# Mutations in a minibinder against a Hyphomicrobiales DUF4304 domain-containing protein

Target, DUF4304 domain-containing protein: MAKLTREERKERKVLAKTTAAILKTSARSSKWRVARDSLFKDHKGWFIEVQATISGSERKTTVAARIKPMALDPVFWDIAGTPENAKSPLSFRAFGAWVCGAPTVAEEGIDEGDRSAETIAAKVIAWADAQMNLPLLTADSEAYLDFLRTKGNGYFASHITMQCLMGRFEEARALCQAAIARDDSGGFMQLVGGNLIGFPTMVINWLERNGH

Starting binder: MKKGKKYYFIFNSFTKKGQREEFASYTKEELELLLTAMQKYGSPEDPQNEPTIELIKEALEEKNK

Folding the sequences together gives this model.
């Protein structure tokens, strides 16, 4: 298809904005919280987020579902020394920079239909509701840990934090020691006692101060 | 540090007030280390990166008075 004109790209930006506004109103009946382009909720101890991306440069909308245990981020915050983040609204789990990443469990393109904000919003909500049947939402901790293992090193901090949540401290320590040996910060850095340390070191320090 | 220059820097608080308090408690040497590291390795995807850098510079100016 031909590329969008400058005016058409502007219309897509307006469409994305209008769709987000409609999601805020319409998703309440499905008990979703809404902020920006995301729907999210706490479902029986699982944080689930559905992000709708309405492209500004193509006639394309994609939806992605991401899942993590609600208990995961509080452990991360304790490791990082930022426990006050527990006072943050639920949306912080989706948009905060200082959280465990939740890997995508499902993703697909949405048929925009008549390309109205109302149609796109309705399809996003219907898709989000359908994701409540994902098997991972009834998984035990071991199944979720296995899921994290399939996602590779990009979710290292989430993986280590999950090990800590499950009380697998020797495994967490071993993974952190290996990461330190390869100079891998796990994606996070912090200034502590005059030194910049990565997430693996934060974990080892946390293990020691908690007697593990 | 890992290649690729994509790190999120963690602080006690994500608020301007909290960060000002934290950085005021740091030495000049700590602020300089942090500033250099964030400019060099801060993730371009972190919307907090540039605002936080400005607060570190503010704290450094206070140390130089």
């Amino acid at each position: 298809m031909a590329k969008l004109t400058r005016e058409e790209r502007k219309e897509r930006k307006v469409l994305a904005k209008t769709t987000a506004a409609i999601l805020k109103t319409s998703a309440r009946s499905s008990k979703w919280r809404v902020a920006r382009d995301s729907l999210f909720k706490d479902h029986k101890g699982w944080f689930i987020e559905v992000q709708a991306t309405i492209s500004g440069s193509e006639r394309k909308t994609t939806v992605a579902a991401r899942i993590k245990p609600m208990a995961l981020d509080p452990v991360f915050w304790d490791i990082a020394g930022t426990p006050e983040n527990a006072k943050s609204p639920l949306s912080f789990r989706a948009f905060g920079a200082w959280v465990c990443g939740a890997p995508t469990v499902a993703e697909e393109g949405i048929d925009e239909g008549d390309r109205s904000a109302e149609t796109i919003a309705a399809k996003v909500i219907a898709w989000a509701d359908a994701q409540m049947n994902l098997p991972l939402l009834t998984a035990d901790s071991e199944a979720y840990l296995d899921f994290l293992r399939t996602k590779g090193n990009g979710y290292f901090a989430s993986h280590i934090t999950m090990q800590c949540l499950m009380g697998r401290f020797e495994e967490a320590r071993a993974l952190c020691q290996a990461a330190i040996a390869r100079d891998d910060s796990g994606g996070f850095m912090q200034l502590v006692g005059g030194n910049l340390i990565g997430f693996p070191t934060m974990v080892i320090n946390w293990l020691e101060r908690n007697g593990h | 540090m890992k290649k690729g220059k994509k790190y999120y820097f963690i602080f006690n608080s994500f608020t301007k007030k909290g960060q000002r308090e934290e950085f005021a408690s740091y030495t000049k040497e700590e602020l300089e280390l942090l500033l250099t590291a964030m400019q060099k390795y801060g993730s371009p995807e972190d919307p907090q990166n540039e605002p936080t850098i400005e607060l570190i510079k503010e704290a450094l100016e206070e140390k130089n008075k």

Nothing was tested at the bench, and all structures and effects on binding are computed predictions.

## Round 1: L33S

In short, L33S was predicted to weaken binding. L33, in the binder's second helix, had rested against target L196, whereas serine made no lasting contact. Binder F9 now reached L196, but apparently did not make up for the lost nonpolar side chain.

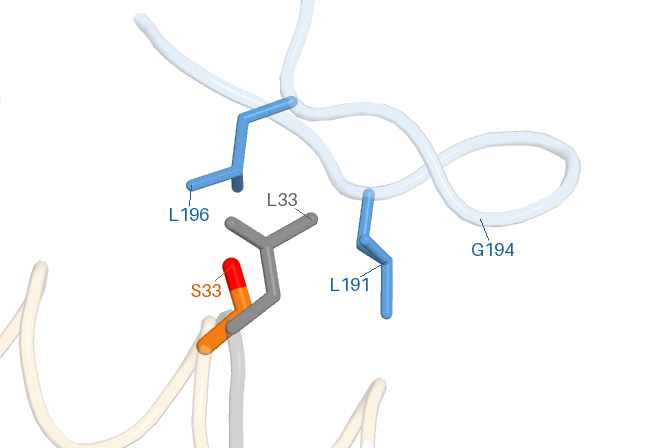
L33S near target L191, G194 and L196, with the old side chain gray, the new one orange and target residues blue. These views use one predicted model apiece and draw its polar contacts as dashes; the text goes by what most predictions agree on, which may be fewer bonds.

## Round 2: E30Y

When E30Y was applied, predicted binding fell steeply. E30, in the same helix, had lain against target L191 and G194 and hydrogen-bonded to the G194 backbone. Tyrosine bonded to the L191 backbone instead and touched L191 and G193. Binder Y26 lost L191, and binder L33 moved from L196 to L191, suggesting that the ring disturbed the surrounding packing.

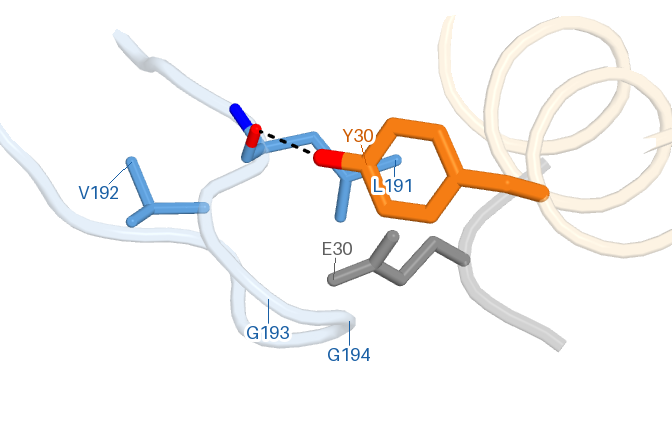
E30Y beside target L191, V192, G193 and G194.

## Round 3: M1W/I10F

For the M1W/I10F variant, modelled binding deteriorated sharply, and no reliable complex emerged. Binder M1 had made no stable contact. I10, on the first strand, had nestled among target F76, A80, W98, F188 and M202 while pairing with the M189 backbone. Phenylalanine may have crowded this hydrophobic pocket, although the two mutations were not separated.

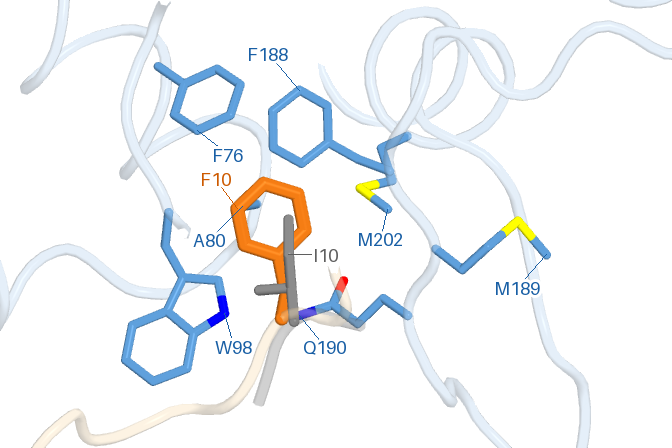
I10F among target F76, A80, W98, F188 and M202.

## Round 4: L34Y

L34Y pushed predicted binding far downward. L34, in the binder's second helix, had only grazed target L196. Tyrosine lay against L191 and L196 and hydrogen-bonded to the L191 backbone. These added contacts did not explain the decline, though the ring may have been hard to accommodate.

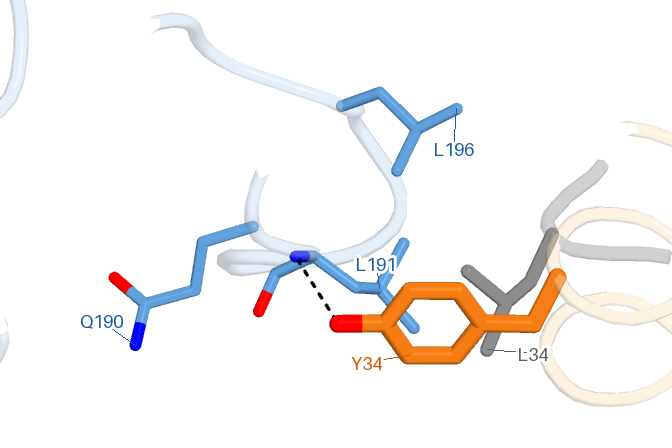
L34Y near target Q190, L191 and L196.

## Round 5: F14I

Set against the parent, F14I was predicted to roughly match it. Isoleucine in this binder loop kept phenylalanine's contacts with target F92 and W98, so a branched hydrophobic side chain seemed to serve about as well as a ring. The parent was retained.

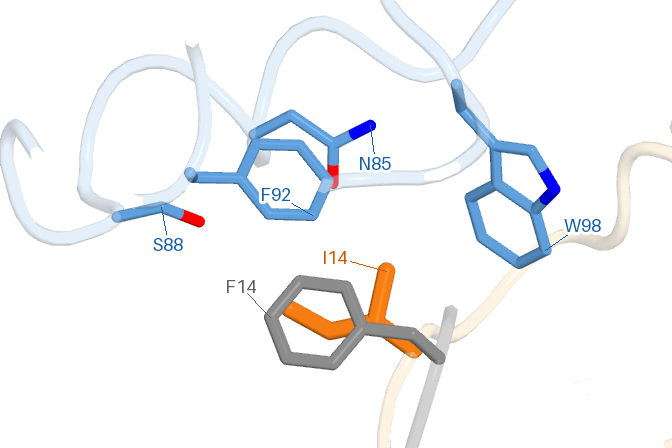
F14I near target N85, S88, F92 and W98.

## Round 6: F11E/E30K

The upshot of F11E/E30K was a large drop in predicted binding, with no dependable placement of the binder. Its loop residue F11 had leaned on target W98, and E30 had bonded to the backbone of target G194. Placing a charge beside the tryptophan or reversing the charge at position 30 could each have been costly.

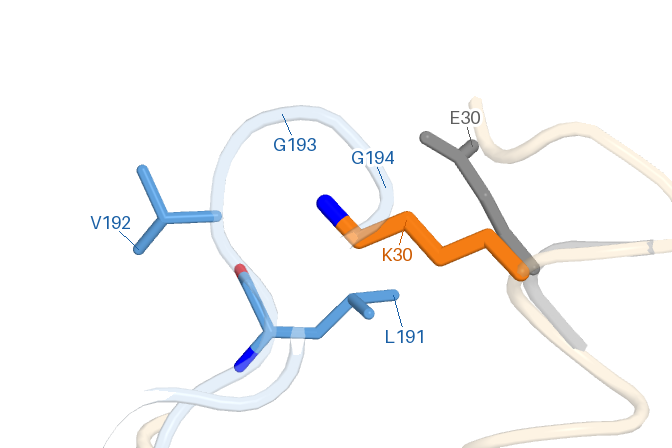
E30K near target L191 to G194, with the variant overlaid on the parent's pose.

## Round 7: I10A

With I10A in the binder, expected binding dropped sharply, and the complex could not be modelled with confidence. Alanine can form the same backbone bonds as isoleucine, so the likely cause was its failure to fill the pocket lined by target F76, F188 and M202.

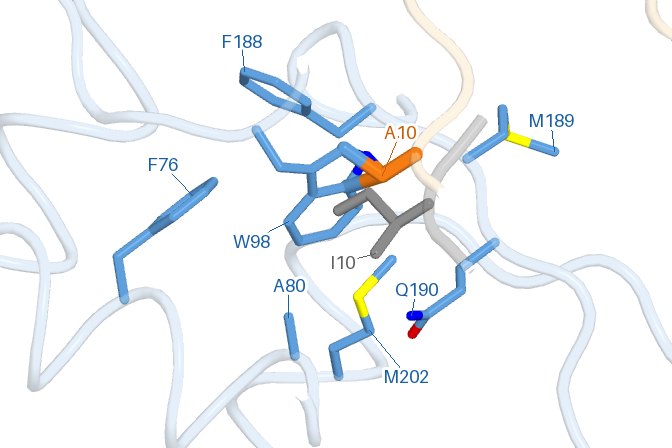
I10A among target F76, A80, W98, F188 and M202.

## Round 8: K6E/Y7F

The K6E/Y7F variant was predicted to bind far more weakly, and its position on the target was uncertain. On the binder's first strand, K6 had lacked a lasting contact, while Y7 had covered target S185, G187 and M189. The mutations reversed a charge and removed a hydroxyl, but the parent's contacts offered no clear explanation.

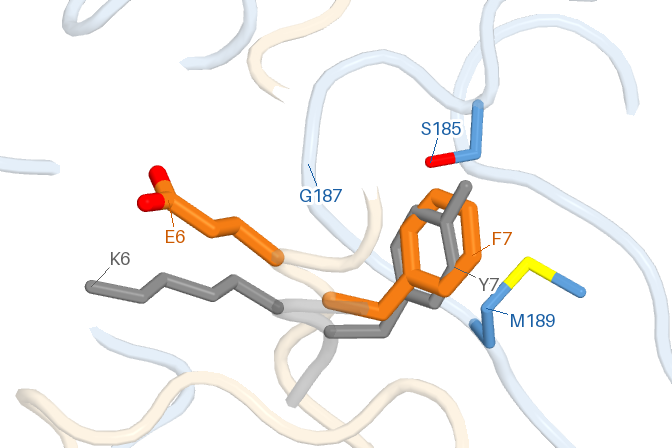
K6E/Y7F near target S185, G187 and M189.

## Round 9: I10L/L34M

I10L/L34M drove modelled binding steeply down and left no trustworthy pose. Leucine matches isoleucine in size but lacks the β-branching that suits a strand, and may have fitted the target's F76/F188 pocket poorly. Methionine at binder position 34, where leucine had barely reached target L196, could also have contributed.

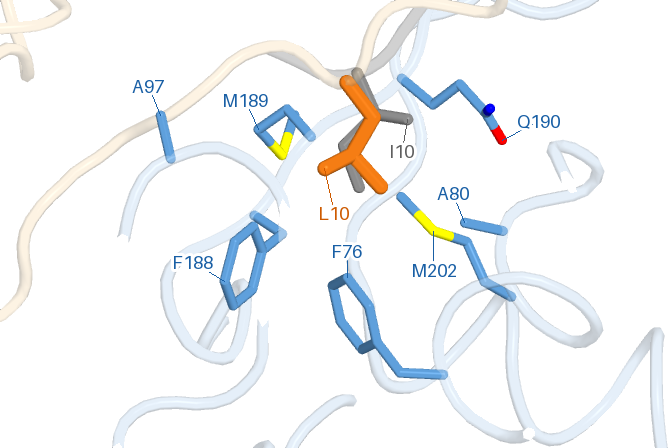
I10L among target F76, A80, F188 and M202.

## Round 10: Y7F/Y8R

In the prediction, Y7F/Y8R underperformed the parent. Binder F7 kept target G187 and M189 but lost S185. R8 preserved tyrosine's packing on target A97 and F188 and its backbone pairing with G187 and M189, and added a hydrogen bond to the A97 backbone. A flexible, charged chain may nevertheless have suited F188 less well than a ring.

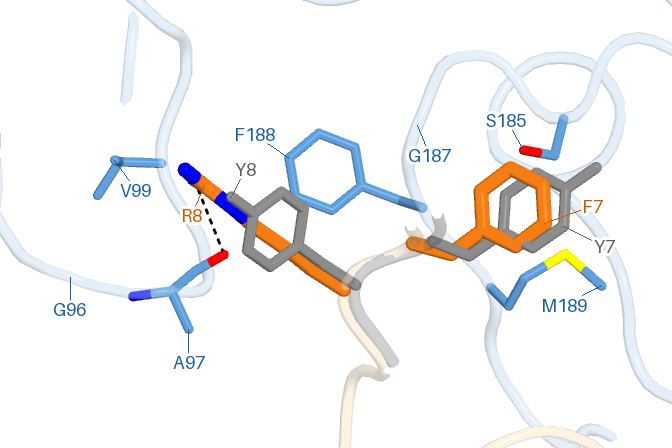
Y7F/Y8R near target A97, S185, G187, F188 and M189.

## Round 11: N12K

Put briefly, N12K was expected to strengthen binding. Asparagine in this binder loop had brushed target G81, T82 and E84, and lysine only skimmed T82. A positive charge near E84 might have helped, but the contacts showed no salt bridge and left the gain unexplained. This variant became the parent.

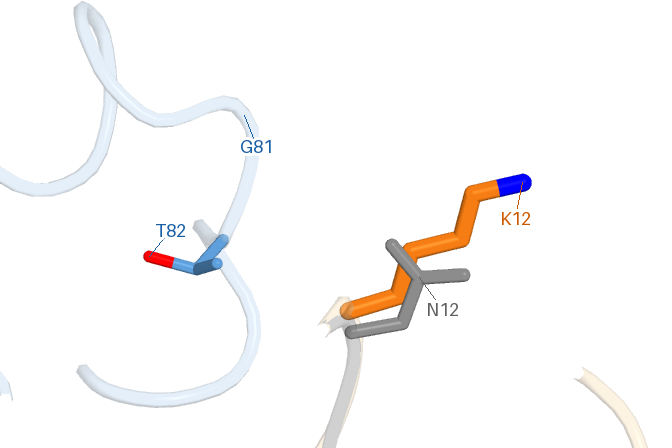
N12K beside target G81 and T82.

## Round 12: F14Y/Q48F

Once F14Y/Q48F was added, predicted binding rose. Binder Y14 kept target N85 and F92 and exchanged S88 and W98 for W77. In the binder's third helix, Q48 had scarcely touched target W98, whereas F48 settled against F92 and G96.

Binder F9, I10 and F11 also released W98. Meanwhile, I10 gained target Q190, the F11 backbone bonded to target N85, and K12 packed on target T82. Aromatic packing around F92 plausibly helped, though neither mutation could be credited alone. Both were carried forward with N12K.

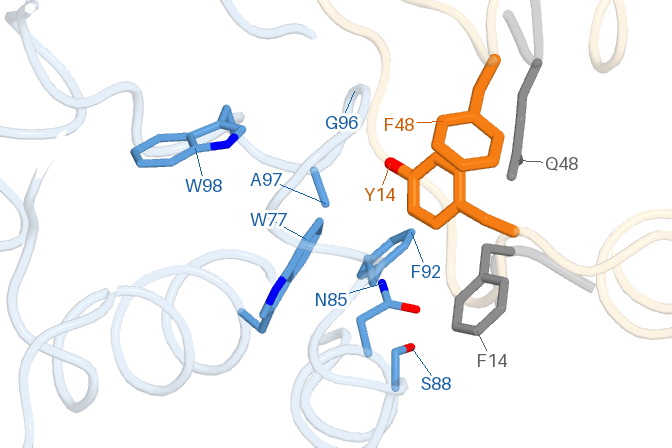
F14Y/Q48F near target W77, N85, F92, G96 and W98.

## Round 13: L34F

With L34F, computed binding deteriorated greatly. Where leucine had just reached target L196, phenylalanine pressed on L191 and L196, and binder P47 lost target F95. Since tyrosine had also fared badly here, ring bulk seemed a likelier problem than the hydroxyl.

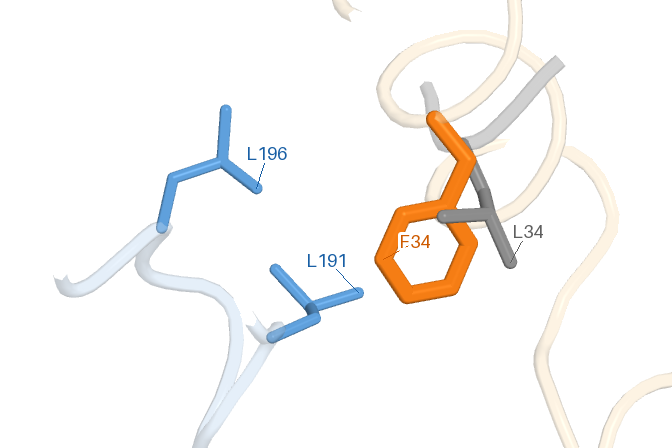
L34F beside target L191 and L196.

## Round 14: Y14D/E30H

Y14D/E30H sent expected binding sharply downward. Binder D14 touched target W98 in place of W77, N85 and F92, while H30 still touched target G194 but lost the hydrogen bond and the L191 contact. Binder residues 9 to 11 returned to W98, and the F11 bond to target N85 disappeared. Either the carboxylate amid aromatic residues or the loss of E30 could have been responsible.

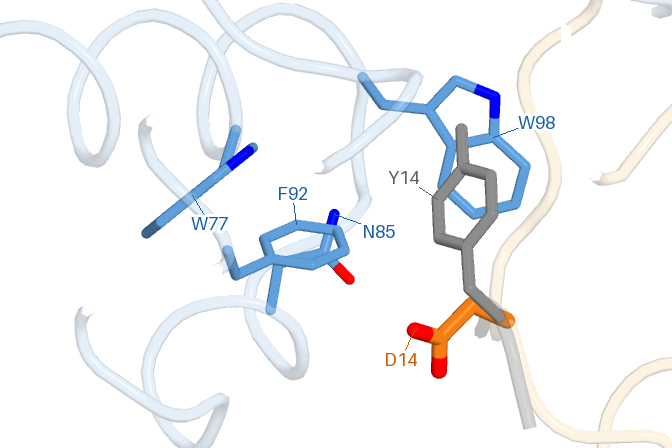
Y14D near target W77, N85, F92 and W98.

## Round 15: Y7F

On its own, Y7F was predicted to perform about as well as the parent, which was kept. The binder's ring still covered target S185, G187 and M189, so the hydroxyl appeared dispensable. This pointed to K6E and Y8R as the likelier liabilities in rounds 8 and 10, although those had used an earlier parent.

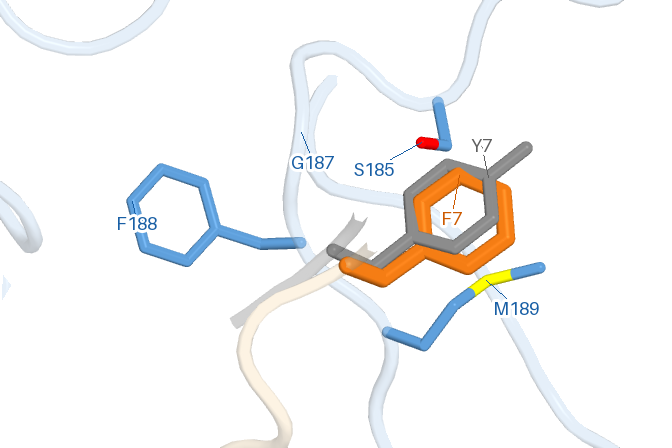
Y7F beside target S185, G187, F188 and M189.

## Round 16: K12H/Y14F

In brief, K12H/Y14F lowered predicted binding. Binder H12 only brushed target G81, T82 and E84, giving up lysine's packing on T82. F14 kept target N85 and F92 but swapped W77 for W98, and binder F11 lost its bond to N85. The tyrosine hydroxyl may have supported the parent's loop arrangement, but its removal was not separated from K12H.

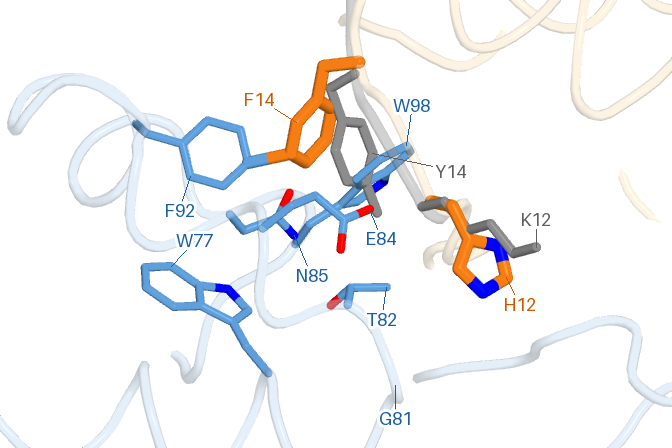
K12H/Y14F near target W77, T82, N85, F92 and W98.

## Round 17: F9Y/I10P

When F9Y/I10P was introduced, computed binding fell a long way. Binder Y9 lost phenylalanine's contact with target M189 and merely grazed W98. P10 kept target A80 and Q190 but lost F76, F188, M202 and the backbone pairing with M189. Proline has no amide hydrogen to donate and probably disrupted the strand, though F9Y may have added to the cost.

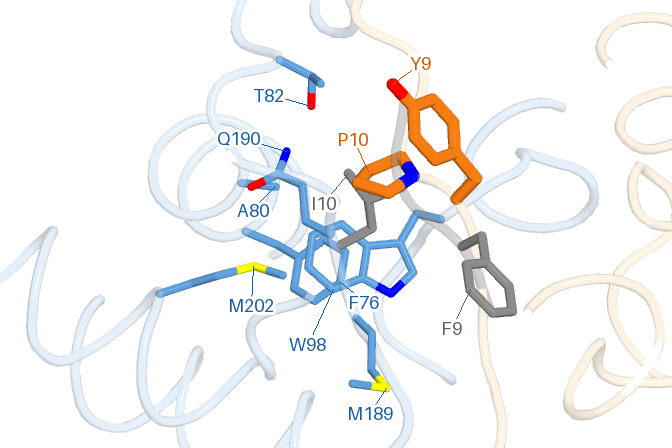
F9Y/I10P near target F76, A80, W98, M189, Q190 and M202.

## The N12K/F14Y/Q48F binder

The best design overall came from round 12. It had a confidently modelled interface and was predicted to bind far better than the starting binder.

Final binder: MKKGKKYYFIFKSYTKKGQREEFASYTKEELELLLTAMQKYGSPEDPFNEPTIELIKEALEEKNK

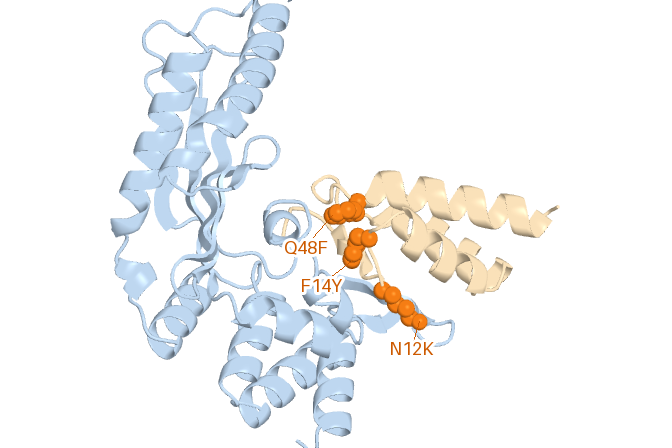
The final complex, with the target pale blue, the binder pale orange and the side chains that differ from the start as orange spheres.

## What the target favored

The predictions favored a binder strand paired through Y8 and I10 with the backbone of target G187 and M189, with isoleucine filling the pocket of F76, A80, F188 and M202. Every variant that replaced I10 did far worse, although only alanine was tried alone. Either tyrosine or phenylalanine served at binder position 7, and the best design kept rings at 8, 9 and 11.

After the strand, the predictions favored lysine at binder position 12, near target T82, and the combination of Y14 and F48 around target F92. On the second helix, they favored E30 bonded to the target G194 backbone and a hydrophobic L33 against target L196.

The changes to avoid were rings at binder positions 30 and 34 and a small polar residue at 33. Acidic residues at 6, 11 or 14 and arginine at 8 were also suspect, though each was tried only alongside another mutation. Extra contacts alone did not ensure better predicted binding.